Mutating a minibinder against an Alteromonadales endonuclease domain-containing protein

The target is an endonuclease domain-containing protein from Alteromonadales, possibly a single domain of it: MGYPAYHYENIRDNRVSDLEALFTQQLKALKLPVAEREFRFHPRRRWRFDFAWPELKLAVEVEGGIESHGKPRTINGKQVQLKSRHLTAKGFQEDCVKYNAAAVMGWKVLRFSGAMVRRGEAIEQIESALRALG

The starting binder is: DDEGSDEERYERYLRELAERAARAVRRSGDPEAAARELARAFREAASRFPDPAGALGFLLRNLRRLGVFPHVREAFSEVLLALARQ

All structures and binding outcomes here are computed predictions, not assay results.

A variant with Pro31Ala and Ala53Leu, at binder positions lacking steady target contact, is predicted to bind about as well as the starting design. True or false? False; it is predicted to bind far worse, with no reliable pose. The contacts do not explain why.

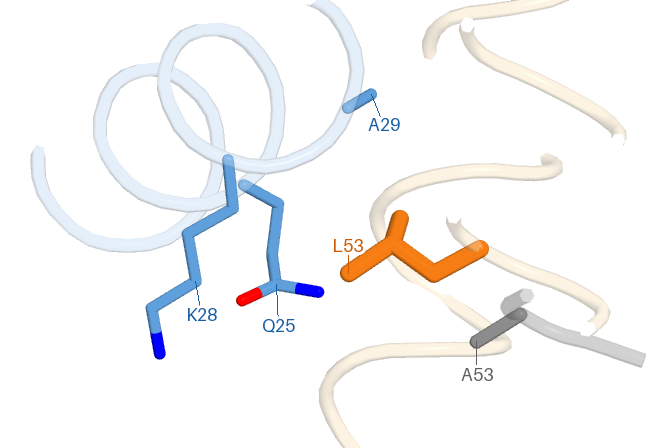
Ala53Leu near target Gln25, Lys28 and Ala29, with the old side chain gray, the new one orange and target residues blue. The close-ups each come from a single predicted structure, whose polar contacts are dashed; the text goes by what most predictions agree on, which may be fewer bonds.

Binder Leu60 grazes target Ala29 and Leu30, and Leu81 rests against target Leu22. Would Leu60Arg with Leu81Tyr leave predicted binding unaffected? No, it drops sharply, and no dependable complex emerges. A charge and a bulky ring may fit these nonpolar neighbors poorly.

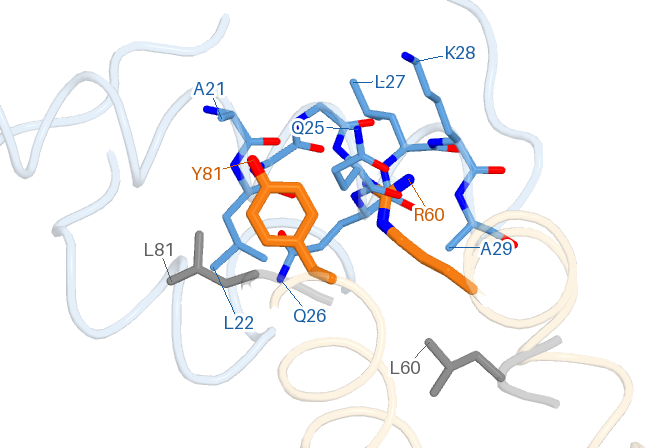
Leu81Tyr and Leu60Arg, overlaid on the earlier pose, near target Leu22, Gln26 and Ala29.

Binder Arg61 lies along target residues 29 to 31, hydrogen-bonding to Ala29's backbone, and Arg64 forms a salt bridge with target Glu127. Phe69 touches target Ile123 and Glu124, and Leu80 touches target Gln26 and Ala29. Do Arg61Lys, Arg64Met, Phe69Met and Leu80Phe improve predicted binding, or are they a liability? They are a serious liability, leaving the pose uncertain. Methionine cannot keep the salt bridge, which may contribute.

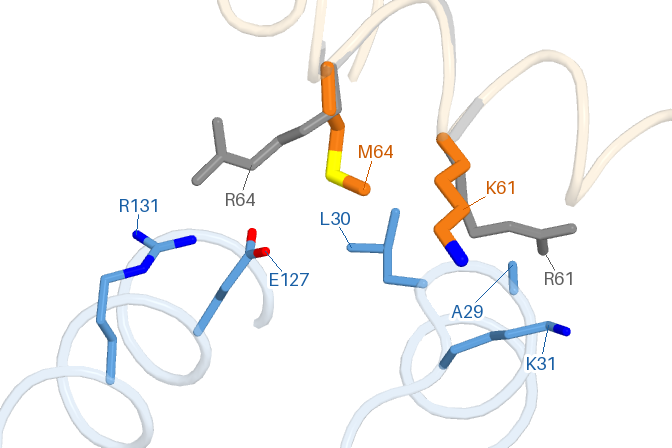
Arg61Lys and Arg64Met, overlaid on the earlier pose, near target Ala29, Lys31 and Glu127.

Arg61Asp, Arg73Gln and Ala84Arg replace the arginine beside target Ala29, another that pairs with target Glu124 and hydrogen-bonds to target Arg119's backbone, and an alanine brushing target Gln25. Predicted binding stays about the same: true or false? False; it is far weaker, without a trustworthy pose. Aspartate lacks arginine's reach and hydrogen-bond donors, though no mutation is tested alone.

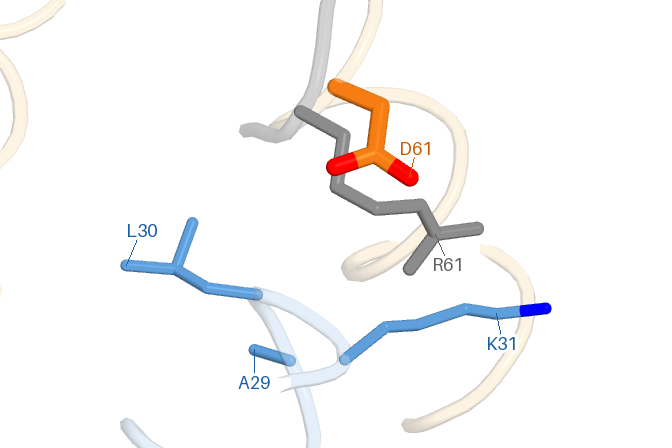
Arg61Asp, overlaid on the earlier pose, near target Ala29, Leu30 and Lys31.

Is it true that Gly4Glu, Ala39Lys, Ala53Leu and His71Glu, all at positions without lasting target contact, leave modelled binding unaffected? No, it falls steeply, and the binder finds no settled placement. The contacts offer no explanation.

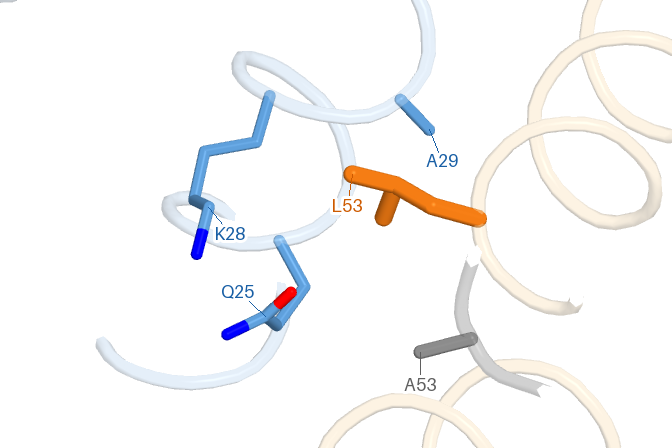
Ala53Leu beside target Gln25, Lys28 and Ala29.

Binder Leu60 skims target Ala29 and Leu30, Leu81 meets target Leu22, and Arg85 pairs with target Asp18. Do Leu60Ala, Leu81Arg and Arg85Glu help or hurt predicted binding? They hurt greatly, yielding no credible pose. Plausibly, Arg81 suits a leucine neighbor poorly, while Glu85 turns attraction to Asp18 into repulsion.

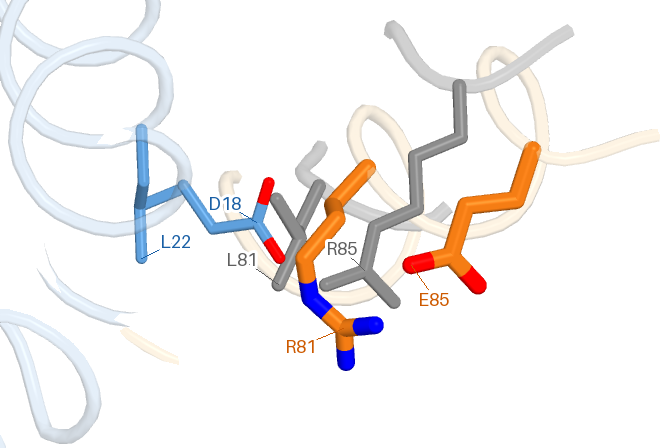
Leu81Arg and Arg85Glu, overlaid on the earlier pose, near target Asp18 and Leu22.

Binder Phe69 lies against target Ile123 and Glu124, Glu74 shares a backbone hydrogen bond with target Arg119, Ser77 hydrogen-bonds to target Gln26, and Leu81 touches target Leu22. Phe69Trp, Glu74Asp, Ser77Gly and Leu81Gln preserve predicted binding: true or false? False; it is much worse, and the pose is unresolved. Glycine loses the hydroxyl and can loosen a helix, one of several possible causes.

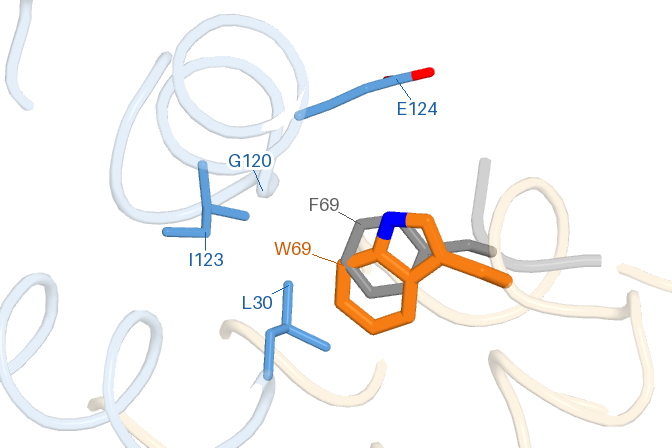
Phe69Trp near target Leu30, Gly120, Ile123 and Glu124.

Would Phe69Glu and Glu74Tyr, replacing the ring beside target Ile123 and Glu124 and the acid beside target Arg119, leave computed binding unchanged? No, it drops a long way, with no convincing complex. Glu69 may be repelled by Glu124, and Tyr74 offers Arg119 no opposite charge.

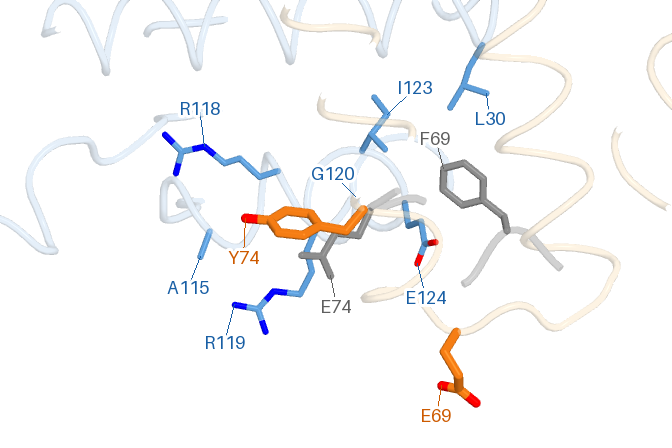
Glu74Tyr and Phe69Glu near target Arg119, Ile123 and Glu124.

Binder Ser47 and Asn62 make no steady target contact, whereas Phe69 and Arg73 both touch target Glu124 and its neighbors. Are Ser47Gly, Asn62Glu, Phe69Pro and Arg73Met an improvement or a liability? They are predicted to be a major liability, giving no reliable pose. Proline removes the aromatic ring and may distort the binder's loop.

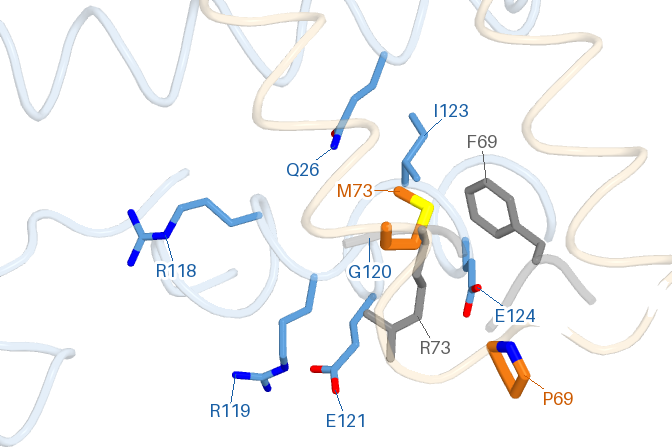
Arg73Met and Phe69Pro near target Arg119, Gly120, Ile123 and Glu124.

Arg64Leu and Phe69Tyr change the partner of target Glu127 and the ring against target Ile123 and Glu124. The variant matches the starting design in predicted binding: true or false? False; it fares far worse, and its placement is uncertain. The missing positive charge, the added hydroxyl or both could be responsible.

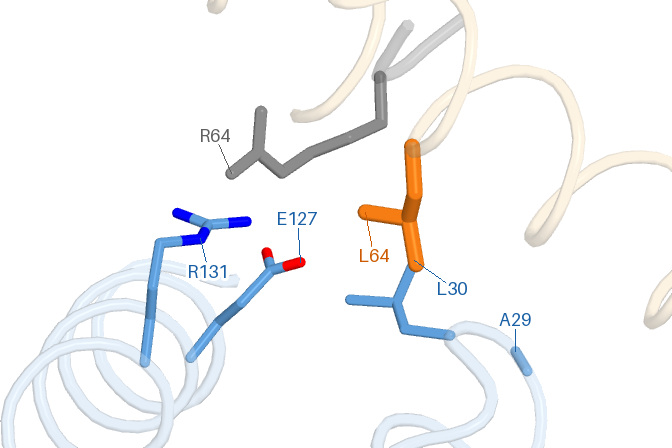
Arg64Leu, overlaid on the earlier pose, near target Leu30, Glu127 and Arg131.

Binder Ala53 has no steady target contact, while Arg73 pairs with target Glu124 but also sits near the like charge of target Arg119. Would Ala53Leu with Arg73Tyr leave predicted binding unaffected? No, it rises, and this variant becomes the current lead. The pose shifts: Leu53 meets target Lys28 and Ala29, and Tyr73 lies against target Arg119, Gly120 and Ile123. Binder Arg61 moves its hydrogen bond to target Leu30's backbone, leaves target Lys31 and pairs with target Glu127. Added packing and less repulsion probably help. Since Ala53Leu also appeared in poor variants, its value may depend on its companions.

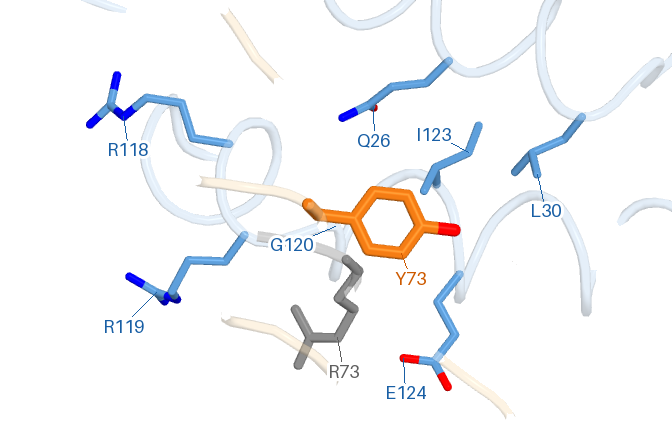
Arg73Tyr near target Gln26, Arg119, Gly120 and Ile123.

In the current lead, Leu53 touches target Lys28 and Ala29, Phe69 touches target Gly120 and Glu124, and Tyr73 covers target Arg119, Gly120 and Ile123. Do Leu53Ile, Phe69Tyr and Tyr73Ser help or harm predicted binding? They harm it severely, leaving no dependable pose. Serine is probably too small to replace tyrosine's packing, though the other mutations may share the blame.

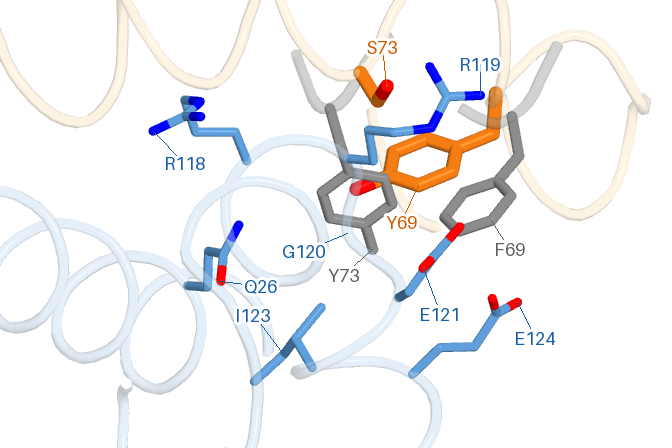
Tyr73Ser and Phe69Tyr near target Arg119, Gly120, Ile123 and Glu124.

Binder Glu74 now shares a backbone hydrogen bond with target Arg118, and Leu81 rests on target Ala21 and Leu22. With Glu74Asp and Leu81Gln, predicted binding about equals the current lead's: true or false? False; it is far weaker, with no settled pose. Glutamine likely suits this hydrophobic patch poorly, and aspartate is shorter and less helix-friendly than glutamate.

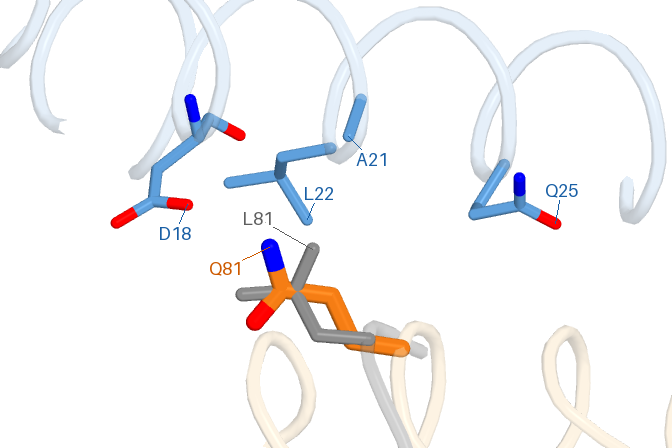
Leu81Gln near target Asp18, Ala21, Leu22 and Gln25.

Is it true that Ser28Thr, Leu56Ala and His71Glu, at positions that do not steadily touch the target, leave predicted binding unaffected? No, it improves, and this variant becomes the current lead. The new residues make no steady contact either, but binder Glu74 gains a salt bridge with target Arg119, while Leu80 loses its packing against target Gln25. Any effect is probably indirect, and no single mutation can be credited.

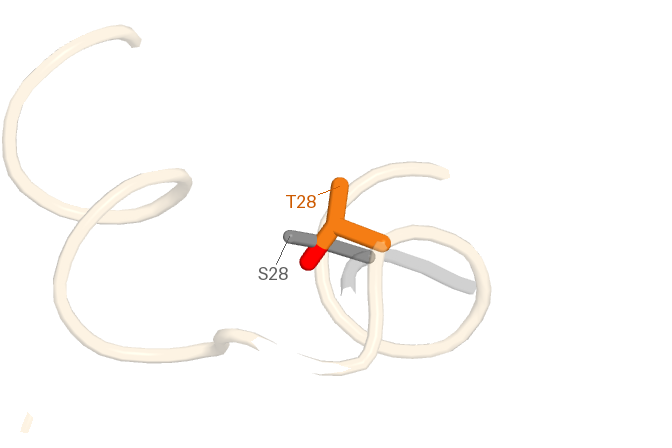
Ser28Thr, with the old binder overlaid on the new pose and no target residue near enough to draw.

Binder Phe69 contacts target Gly120 and Glu124, Pro70 contacts target Arg119, Leu81 contacts target Ala21 and Leu22, and Glu78 has no steady partner. Do Phe69Asp, Pro70Thr, Glu78Lys and Leu81Lys improve on the current lead, or set it back? Predicted binding suffers heavily. The pose shifts, Asp69, Thr70 and Lys78 make no lasting contact, and Lys81 only grazes Leu22. Binder Glu74 also loses its bonds to target Arg118 and Arg119. Giving up nonpolar packing at both ends of the binder's last helix is a likely cause.

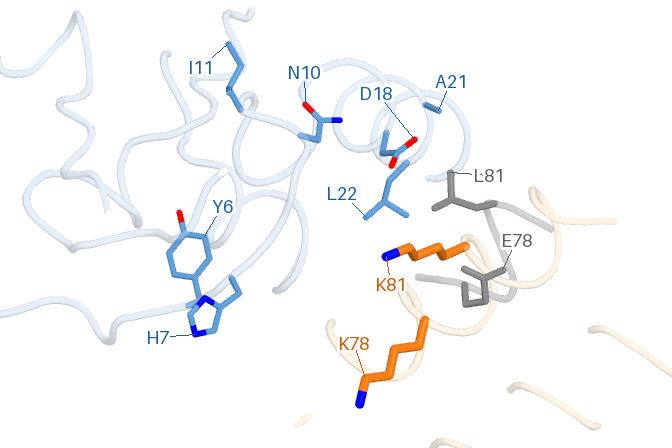
Leu81Lys and Glu78Lys near target Ile11, Asp18, Ala21 and Leu22.

Binder Ser77 now touches target Leu22, while Pro31, Ser47 and Phe49 lack steady target contact. Pro31Ala, Ser47Gly, Phe49Met and Ser77Asn leave predicted binding level with the current lead: true or false? False; it improves, and all these mutations are kept. Asn77 still touches Leu22 and also reaches target Arg118, hydrogen-bonding to its backbone, while the other new residues stay off the interface. Binder Tyr73 gains contact with target Gln26, and Glu74 packs against target Arg119 but loses its backbone bond to Arg118. Asparagine's longer reach may explain the gain, though it is not tested alone.

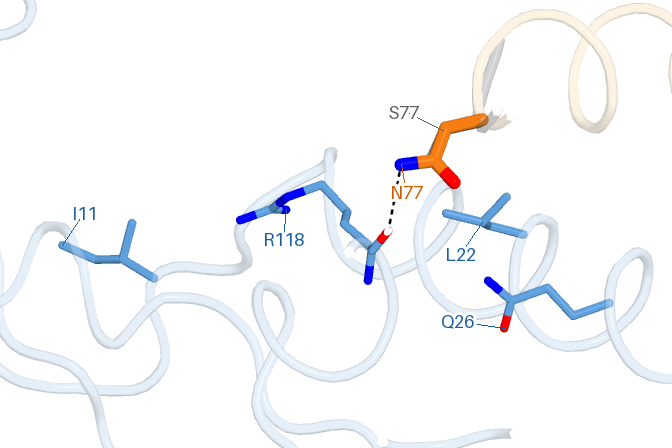
Ser77Asn near target Ile11, Leu22, Gln26 and Arg118.

This last variant is the best overall, with a confidently modelled interface and far better predicted binding than the starting design. It carries Ser28Thr, Pro31Ala, Ser47Gly, Phe49Met, Ala53Leu, Leu56Ala, His71Glu, Arg73Tyr and Ser77Asn: DDEGSDEERYERYLRELAERAARAVRRTGDAEAAARELARAFREAAGRMPDPLGAAGFLLRNLRRLGVFPEVYEAFNEVLLALARQ

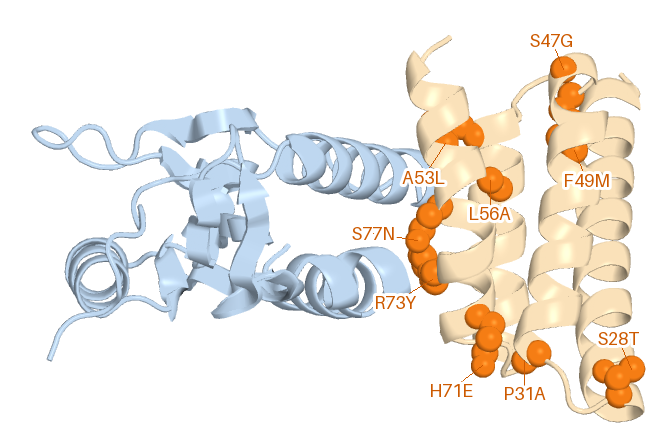
The final complex, with the target pale blue, the binder pale orange and side chains that differ from the start as orange spheres.

What does this target want from a binder? The predictions favor nonpolar side chains along the target helix spanning Ala21 to Ala29, supplied by binder Leu53, Leu80, Leu81 and Ala84. Around target Arg119 to Glu124, they favor the rings of binder Phe69, Pro70 and Tyr73, with the amide of Asn77 bonding to target Arg118's backbone. Opposite charges complete the modelled interface: binder Arg61 and Arg64 pair with target Glu127 and Glu124, and binder Asp51 and Glu74 pair with target Lys31 and Arg119.

The predictions disfavor polar or charged replacements for binder Leu81, any tested replacement for Phe69, serine in place of Tyr73, and changes to Arg61, Arg64 or Glu74. Because mutations always come in groups, these warnings are inferences. Context matters too: Pro31Ala and Ala53Leu are predicted to do very poorly together in the starting design, yet both belong to the final one.